User: What surface does this minibinder cover on its target, a DUF1850 domain-containing protein from Rhodobacterales?

Target: MPAATLSVTEVGSGRTLATFDVPDGAGWCVLWHHSVQGFEVADCYENRDGRMVLVRAHLPDFAAGLDHIPGRGRQVSDGQGGYWIEDIDEAVPGDAYVLRPGAGFVDHRIRMGEAEVSLSGQVSRARARVRIALTGD

Starting binder: MKLFKANVLVLFSKNPEIEEFDEELVVGEEYFSIYAYKESLEEAIKIVADFEKKYIKDHPNVLEIVLDFYEGGYLLESYVLNKKLELIEIND

Predicted structure:
């Protein structure tokens, strides 16, 4: 199975902020502090046969207009007013997504295993975007 | 029915009398997500934008609110909601 690389690039500048080797079946999470809930939330992905797949999401209970999400994976309470949706199997079109990191208090980060890289600490301006992309061999 | 996620970035101004966006005015921010289970992206945009318009009216120190709409992990559309309550699509 070819190895894949997860790259994080600042949109506009083209500057590479991070790279990770992501073997088939390995995963990462994007984490941040939710300003309303006051605790850490995450979206977690895996490399499945060279494709970026969303596999778990940590959702706050609190959000205006949010309905319960029937039929999309398995909900597991986190005991703190939020919950995980687990066993998601949603391919990300184009194996990449764009994210706008929040500043210091929000502290968007990517975590893979024990490695962790700040996105918020590396962007150069307000409203900056980063592109997180999985590319093979 | 589809699950949409709006990532909401609220930018606060050190000088709320100035309505034009200027990066140097930004003194703080909040970031959170709103999920909407709707039949279309248009419906999700409307409910989220209506909620955030009320917030701007109540908080004169808000410079603007950036809304990034997703389905799954895929970014669909992005908007800025300004102090004049105009919702402007952006492609930055």
């Amino acid at each position: 199975m070819p190895a894949a690389t997860l790259s994080v690039t600042e949109v506009g500048s083209g500057r590479t902020l991070a790279t990770f080797d992501v073997p088939d079946g390995a995963g990462w999470c994007v984490l941040w502090h939710h300003s309303v809930q006051g605790f850490e939330v995450a979206d977690c992905y895996e490399n499945r046969d060279g494709r970026m797949v969303l596999v778990r999401a940590h959702l706050p209970d609190f959000a205006a207009g949010l309905d319960h999400i029937p039929g999309r994976g398995r909900q597991v309470s986190d005991g703190q007013g939020g919950y995980w949706i687990e066993d998601i199997d949603e391919a990300v079109p184009g194996d990449a997504y764009v994210l706008r990191p929040g500043a210091g208090f929000v502290d968007h980060r990517i975590r893979m295993g024990e490695a962790e890289v700040s996105l918020s600490g590396q962007v150069s301006r307000a409203r900056a975007r980063v592109r997180i992309a999985l590319t093979g061999d | 029915m589809k699950l949409f996620k709006a990532n909401v970035l609220v930018l606060f101004s050190k000088n709320p009398e100035i309505e034009e966006f200027d990066e140097e005015l930004v003194v703080g921010e909040e970031y959170f997500s709103i999920y909407a289970y709707k039949e279309s992206l248009e419906e999700a945009i409307k409910i989220v934008a209506d909620f955030e318009k009320k917030y701007i009216k109540d908080h004169p120190n808000v410079l603007e609110i950036v809304l990034d709409f997703y389905e799954g992990g895929y970014l669909l559309e992005s908007y800025v909601l300004n102090k004049k309550l105009e919702l402007i699509e952006i492609n930055d």

Model: It covers a stretch of strands and loops where hydrophobic side chains lie near the target's Arg100, Arg127 and Arg129. All structures and binding effects here are computed predictions, not experimental findings.

User: Each step alters the baseline, the best binder so far. Do leucine in place of Glu23 and glutamine in place of Asp68 raise, lower or preserve binding?

Model: They lower predicted binding. Glu23, in a loop, hydrogen-bonds to the backbone of target Ala126, which leucine's side chain cannot do. Asp68, on strand 3, forms a salt bridge with target Arg100, and glutamine lacks the charge. The variant has no reliable placement, and either loss could be responsible.

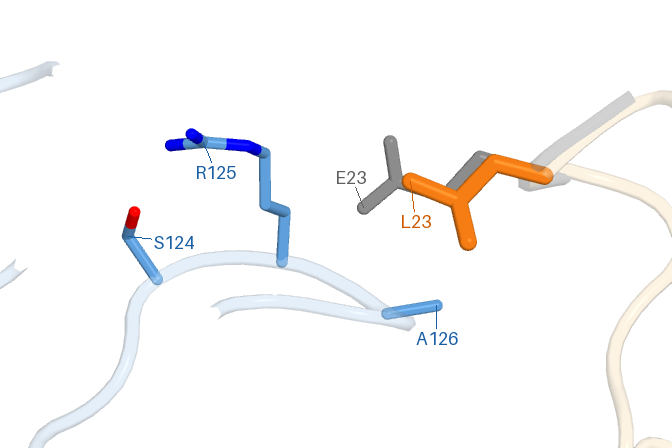
Leucine in place of Glu23, overlaid on the earlier pose, with the old side chain gray, the new orange, and target Ser124, Arg125 and Ala126 blue. Only one of the repeated predictions is pictured each time, with dashes for its possible hydrogen bonds; only those that persist from model to model count as bonds in the text.

User: What do phenylalanine in place of Tyr70 and histidine in place of Asn91 do to the strength of the complex?

Model: They are predicted to weaken it, leaving its geometry uncertain. Phenylalanine lacks the hydroxyl that links Tyr70, on strand 3, to the backbone of target Val98. Loop residue Asn91 only grazes target Arg129, though its replacement may also matter.

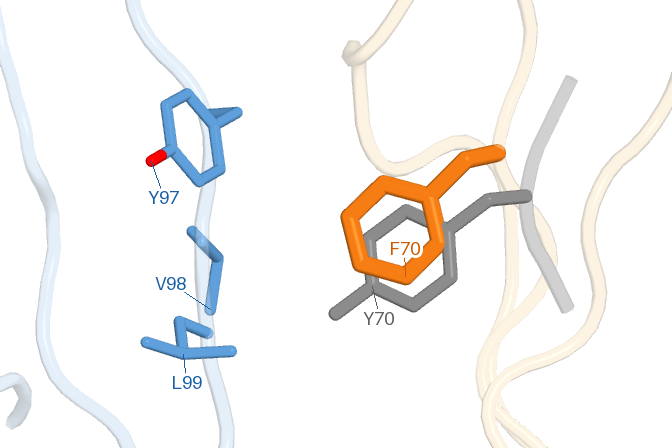
Phenylalanine in place of Tyr70, with target Tyr97, Val98 and Leu99.

User: How would lysine in place of Glu64 and isoleucine in place of Gly73 change the interaction?

Model: They would be expected to weaken it. Lysine puts a positive charge where Glu64, on strand 3, pairs with target Arg127. Isoleucine adds branched bulk to a loop skimming target Tyr45, Val92 and Tyr97. Without a dependable structure, repulsion and crowding remain inferences.

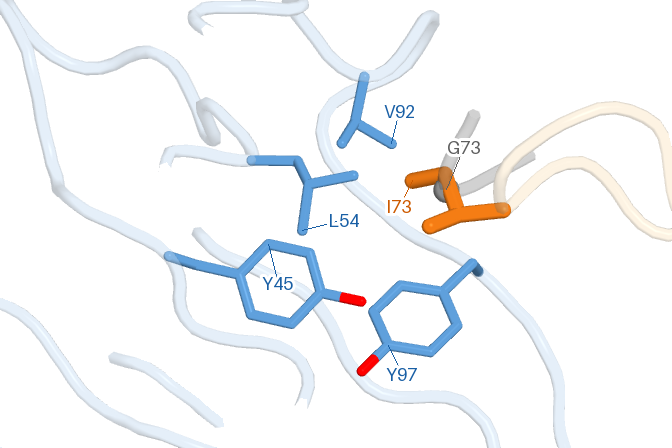
Isoleucine in place of Gly73, with target Tyr45, Leu54, Val92 and Tyr97.

User: Assess whether glutamine in place of Glu64 and glutamate in place of Ser78 damage binding.

Model: They do; predicted binding suffers, and no clear arrangement emerges. Glutamine keeps Glu64's size without its charge for target Arg127. An acid at position 78, on strand 4 near target Arg100, apparently does not compensate.

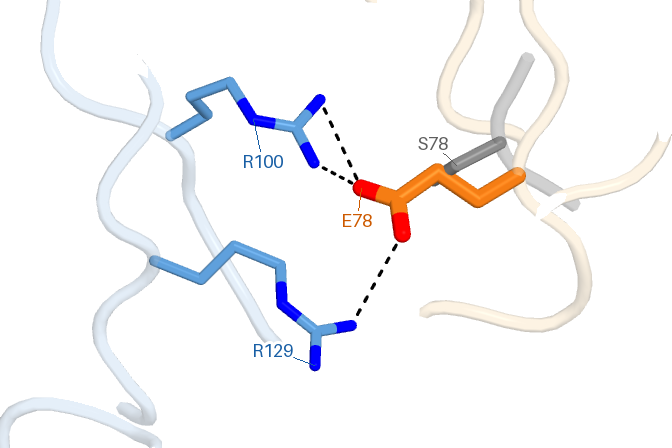
Glutamate in place of Ser78, with target Arg100 and Arg129.

User: Do serine in place of Phe21 and asparagine in place of Asp68 raise, lower or preserve binding?

Model: They lower it in the model, which cannot place the variant securely. Serine removes a loop's aromatic ring from against target Arg127, while asparagine neutralizes a partner of target Arg100. Both arginines probably lose support.

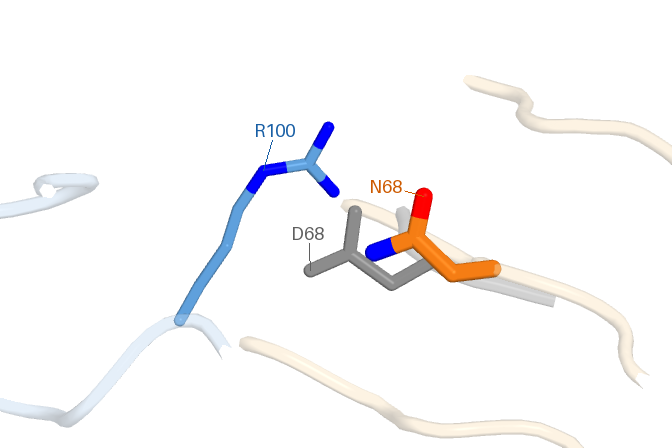
Asparagine in place of Asp68, with target Arg100.

User: What do methionine in place of Leu3 and leucine in place of Phe32 do to the complex's strength?

Model: Nothing notable is predicted. On strand 1, position 3 trades packing against target Ile69 and Arg72 for a slight contact with Glu90. On strand 2, position 32 leaves target His34 and Val36 and just reaches Trp32. Hydrogen bonds from binder Glu23 and Tyr31 also disappear, so the contacts do not explain the tie. The starting design remains the baseline.

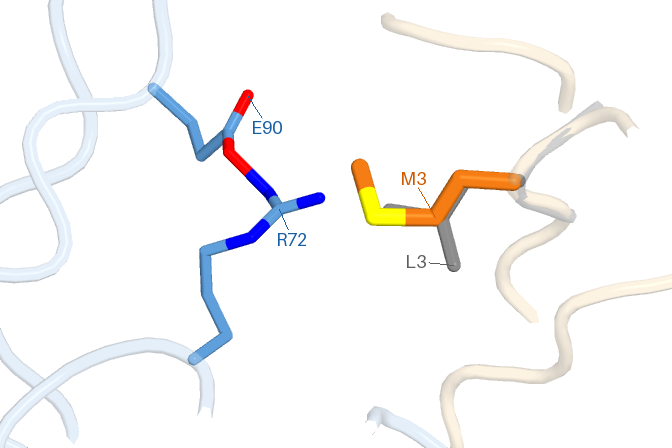
Methionine in place of Leu3, with the old binder overlaid on the new pose beside target Arg72 and Glu90.

User: How would threonine in place of Tyr31 and isoleucine in place of Val80 change the interaction?

Model: They would weaken it, by prediction, with no trustworthy pose. Tyr31, on strand 2, nestles against target Trp32, Val106 and His108, a space threonine is probably too short to fill. Val80, on strand 4, merely brushes target Arg127, but the effects are not separated.

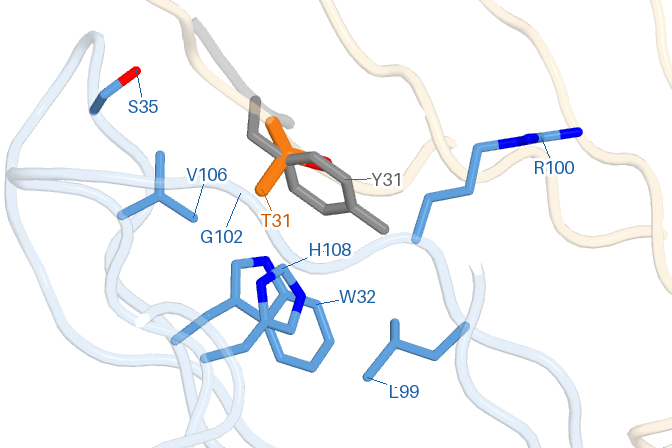
Threonine in place of Tyr31, with target Trp32, Ser35, Val106 and His108.

User: Assess whether tryptophan in place of Leu3 and aspartate in place of Val66 damage binding.

Model: They do; modelled binding suffers, and the docking becomes uncertain. Tryptophan may crowd target Ile69 and Arg72. Val66, on strand 3, rests against target Arg100, where a nonpolar contact may serve better than another acid near binder Glu64 and Asp68.

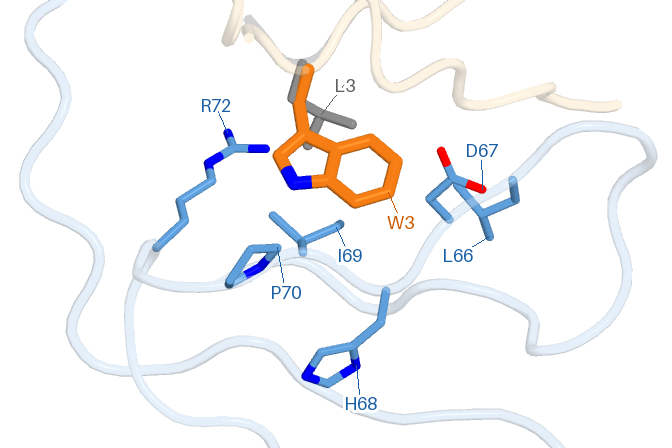
Tryptophan in place of Leu3, overlaid on the earlier pose beside target Ile69, Pro70 and Arg72.

User: Do glutamate in place of Tyr31 and phenylalanine in place of Tyr35 raise, lower or preserve binding?

Model: They lower computed binding. Glutamate brings charge to the largely nonpolar site around target Trp32, plausibly at a cost. Further along strand 2, Tyr35 lies against target Leu59 and Leu66 and loses only its hydroxyl. The new contacts cannot be assigned reliably.

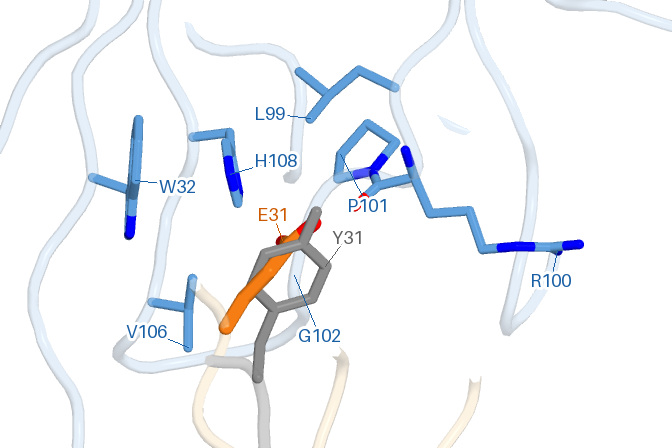
Glutamate in place of Tyr31, with target Trp32, Val106 and His108.

User: What do leucine in place of Tyr31 and histidine in place of Ser33 do to the complex's strength?

Model: They weaken the predicted complex and leave its arrangement unresolved. Leucine is hydrophobic but may not match a flat ring against target Trp32 and His108. Histidine could also crowd the spot where Ser33's backbone hydrogen-bonds to target His34.

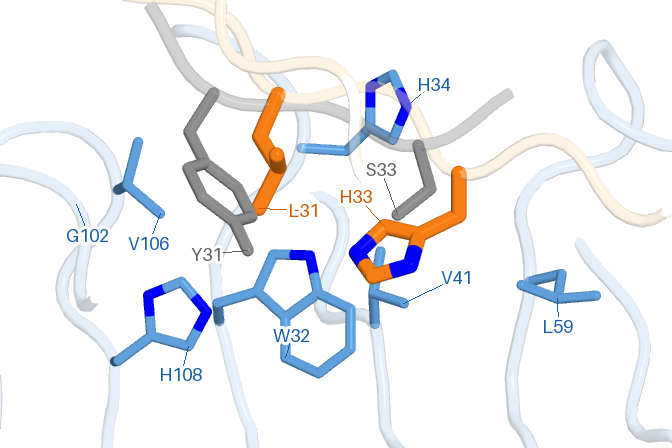
Leucine in place of Tyr31 and histidine in place of Ser33, with target Trp32, His34, Val106 and His108.

User: How would threonine in place of Ser33 and histidine in place of Gly73 change the interaction?

Model: They would be expected to strengthen it greatly. Where glycine hardly reaches the target, His73 fits against its Tyr45, Leu54, Val92 and Tyr97 and hydrogen-bonds to Tyr45. A flat, polar ring seems suited to this patch. Thr33 loses the bond to target His34, though threonine generally favors strands and may contribute. Binder Lys5 also loses its salt bridge to target Asp43, yet this design becomes the baseline.

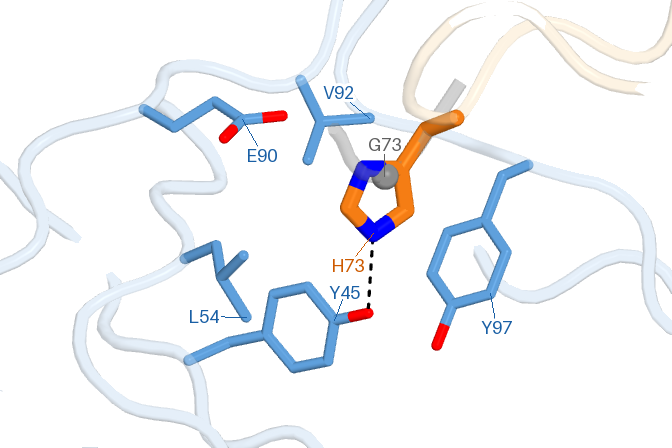
Histidine in place of Gly73, with target Tyr45, Leu54, Val92 and Tyr97.

User: Assess whether asparagine in place of Glu64 and valine in place of Tyr70 damage binding.

Model: They do; predicted binding suffers badly. Asn64 loses the salt bridge to target Arg127, and Val70 loses the hydrogen bond to target Val98. The binder shifts, and its Leu9, Phe21 and Glu23 give up contacts too, suggesting that strand 3 helps position the wider interface.

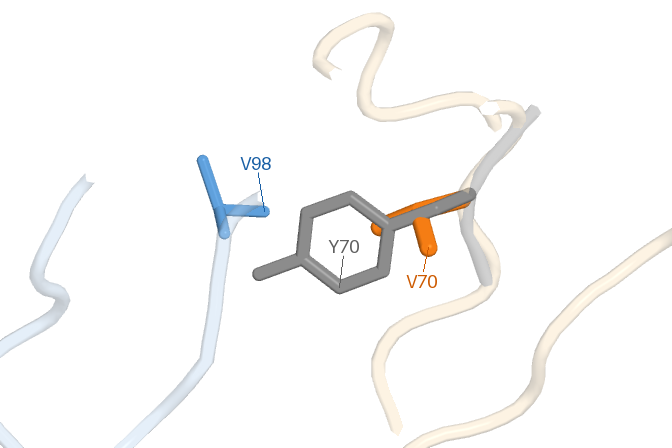
Valine in place of Tyr70, with the old binder overlaid on the new pose beside target Val98.

User: Do glycine in place of His73 and phenylalanine in place of Leu75 raise, lower or preserve binding?

Model: They lower modelled binding sharply. Glycine surrenders the hydrogen bond to target Tyr45 and the close fit around it. Phe75, on strand 4, meets target Val98 as leucine does, and binder Asp92 loses its salt bridge to target Arg129. The emptied patch is a likely contributor.

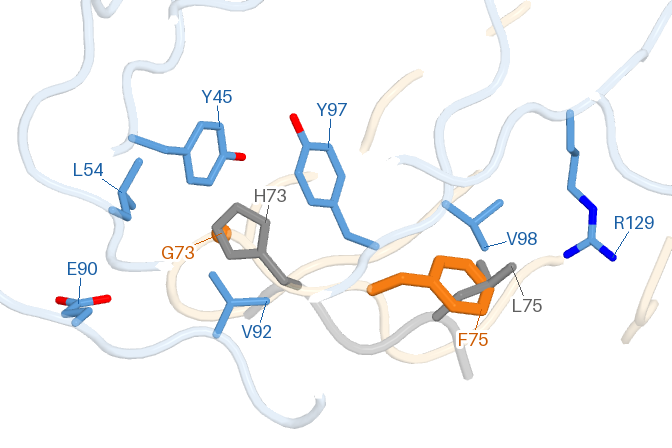
Glycine in place of His73 and phenylalanine in place of Leu75, with target Tyr45, Tyr97, Val98 and Arg129.

User: What do tyrosine in place of Phe32 and leucine in place of Tyr74 do to the complex's strength?

Model: They are predicted to strengthen it, though the contacts do not show why. Phe32 sits against target His34 and Val36, whereas Tyr32 only skims Val36. Position 74, on strand 4, has no consistent target contact in either design. Elsewhere, binder Tyr37 gains target Leu66, while binder Leu3 leaves target Ile69. Both replacements join the baseline.

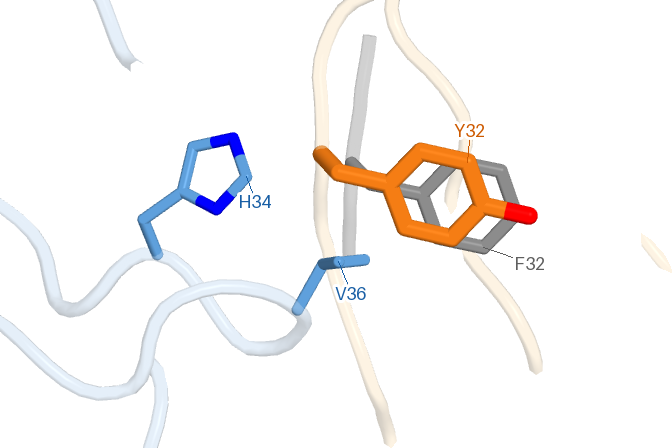
Tyrosine in place of Phe32, with target His34 and Val36.

User: How would valine in place of Glu23 and methionine in place of Ile90 change the interaction?

Model: They would weaken it greatly in the model, leaving no convincing placement. Like leucine earlier, valine cannot reproduce Glu23's hydrogen bond to target Ala126. Loop residue Ile90 has only a glancing contact with target Arg100, but methionine could share the blame.

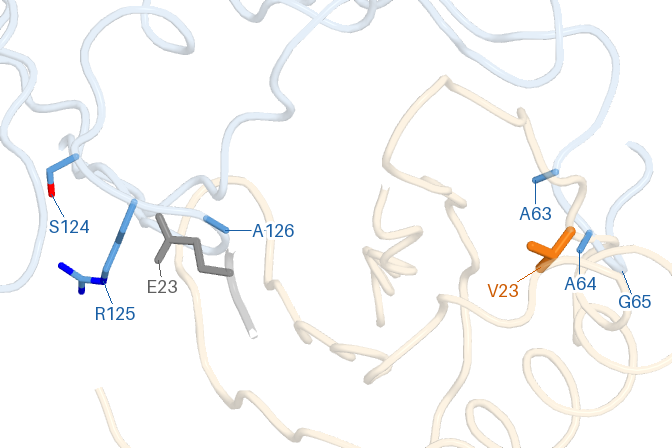
Valine in place of Glu23, overlaid on the earlier pose beside target Ala64, Arg125 and Ala126.

User: Assess whether glutamine in place of Asp68 and leucine in place of Gly72 damage binding.

Model: They do; computed binding suffers severely, and the binder's position is unclear. Glutamine again removes a charge facing target Arg100. Gly72 lies close to target Glu90, and leucine might strain a loop that relies on glycine's flexibility.

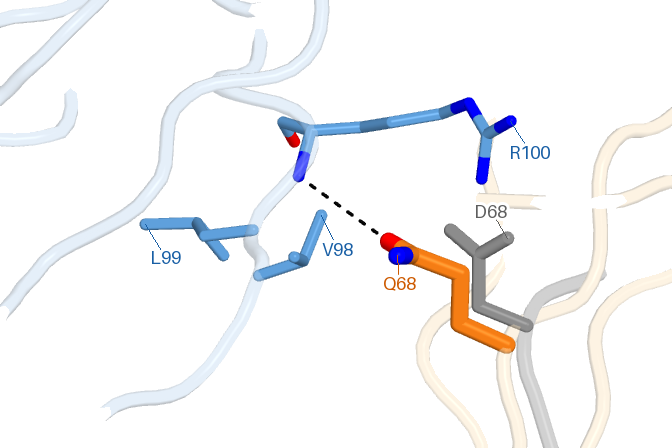
Glutamine in place of Asp68, with target Val98, Leu99 and Arg100.

User: Do valine in place of Leu9 and lysine in place of Ile34 raise, lower or preserve binding?

Model: They lower predicted binding steeply. Leu9, on strand 1, leans on target Arg100, and Ile34, on strand 2, on target Ala64. Neither replacement keeps a steady contact, perhaps because valine is too short and lysine too polar. The binder moves, pulling its Tyr37 off target Leu66 and Pro70.

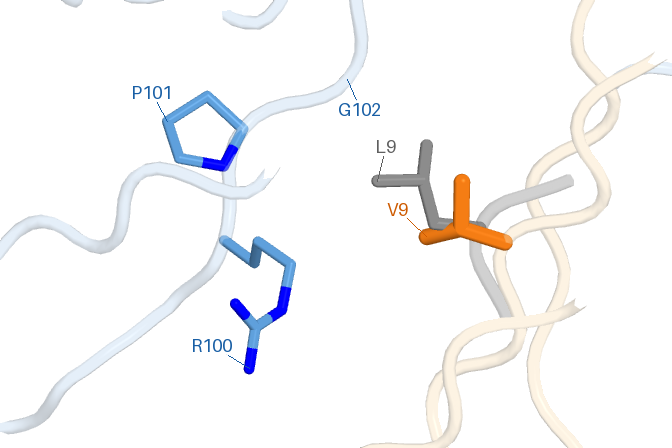
Valine in place of Leu9, with target Arg100, Pro101 and Gly102.

User: What do glutamine in place of Glu29 and glycine in place of His73 do to the complex's strength?

Model: They greatly weaken the modelled complex. Gln29, on strand 2, retains glutamate's hydrogen bond to the backbone of target Ala103, while glycine again vacates the patch around target Tyr45. That points toward the missing histidine, although it is never changed alone.

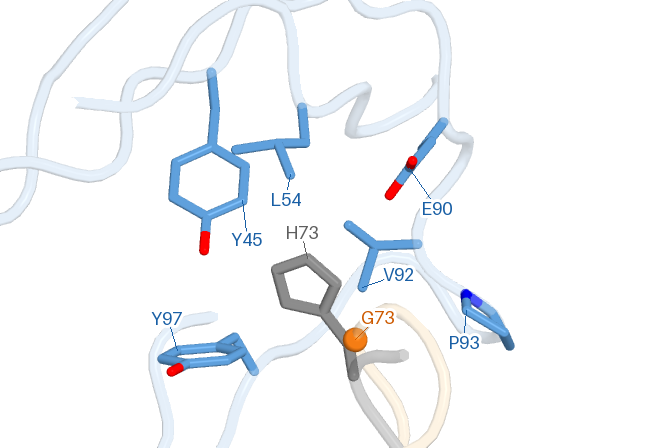
Glycine in place of His73, with target Tyr45, Leu54, Val92 and Tyr97.

User: Which design is best overall?

Model: The baseline carrying Tyr32, Thr33, His73 and Leu74. It is predicted to bind far better than the start, with a confidently modelled interface.

Final binder: MKLFKANVLVLFSKNPEIEEFDEELVVGEEYYTIYAYKESLEEAIKIVADFEKKYIKDHPNVLEIVLDFYEGHLLLESYVLNKKLELIEIND

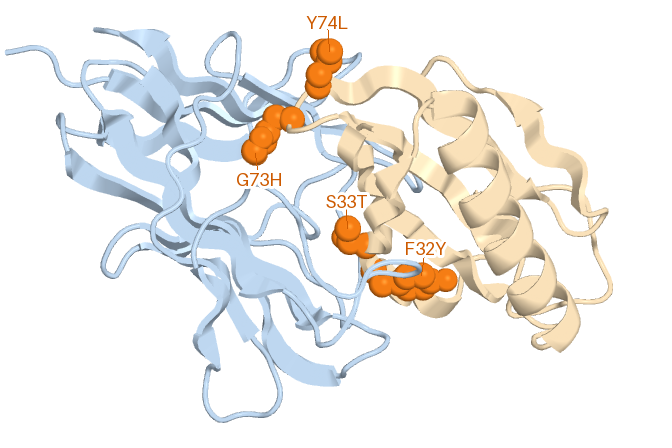
The whole final complex, with the target pale blue, the binder pale orange and side chains that differ from the start as orange spheres.

User: What does this target want from a binder?

Model: The predictions favor acids at binder positions 64, 68 and 92 facing target Arg127, Arg100 and Arg129, with nonpolar support from binder Leu9, Phe21 and Val66. They favor rings too: binder Tyr31 against target Trp32, and binder His73 against target Tyr45. Binder Glu23 and Tyr70 supply hydrogen bonds to the target's backbone, while binder Ile34 and Tyr37 cover target Ala64, Leu66 and Pro70.

Because replacements come in pairs, each preference is an inference. The predictions argue against neutralizing positions 64 or 68, removing the rings at 31 or 73, making 23 or 70 nonpolar, and putting charge at 34 or 66.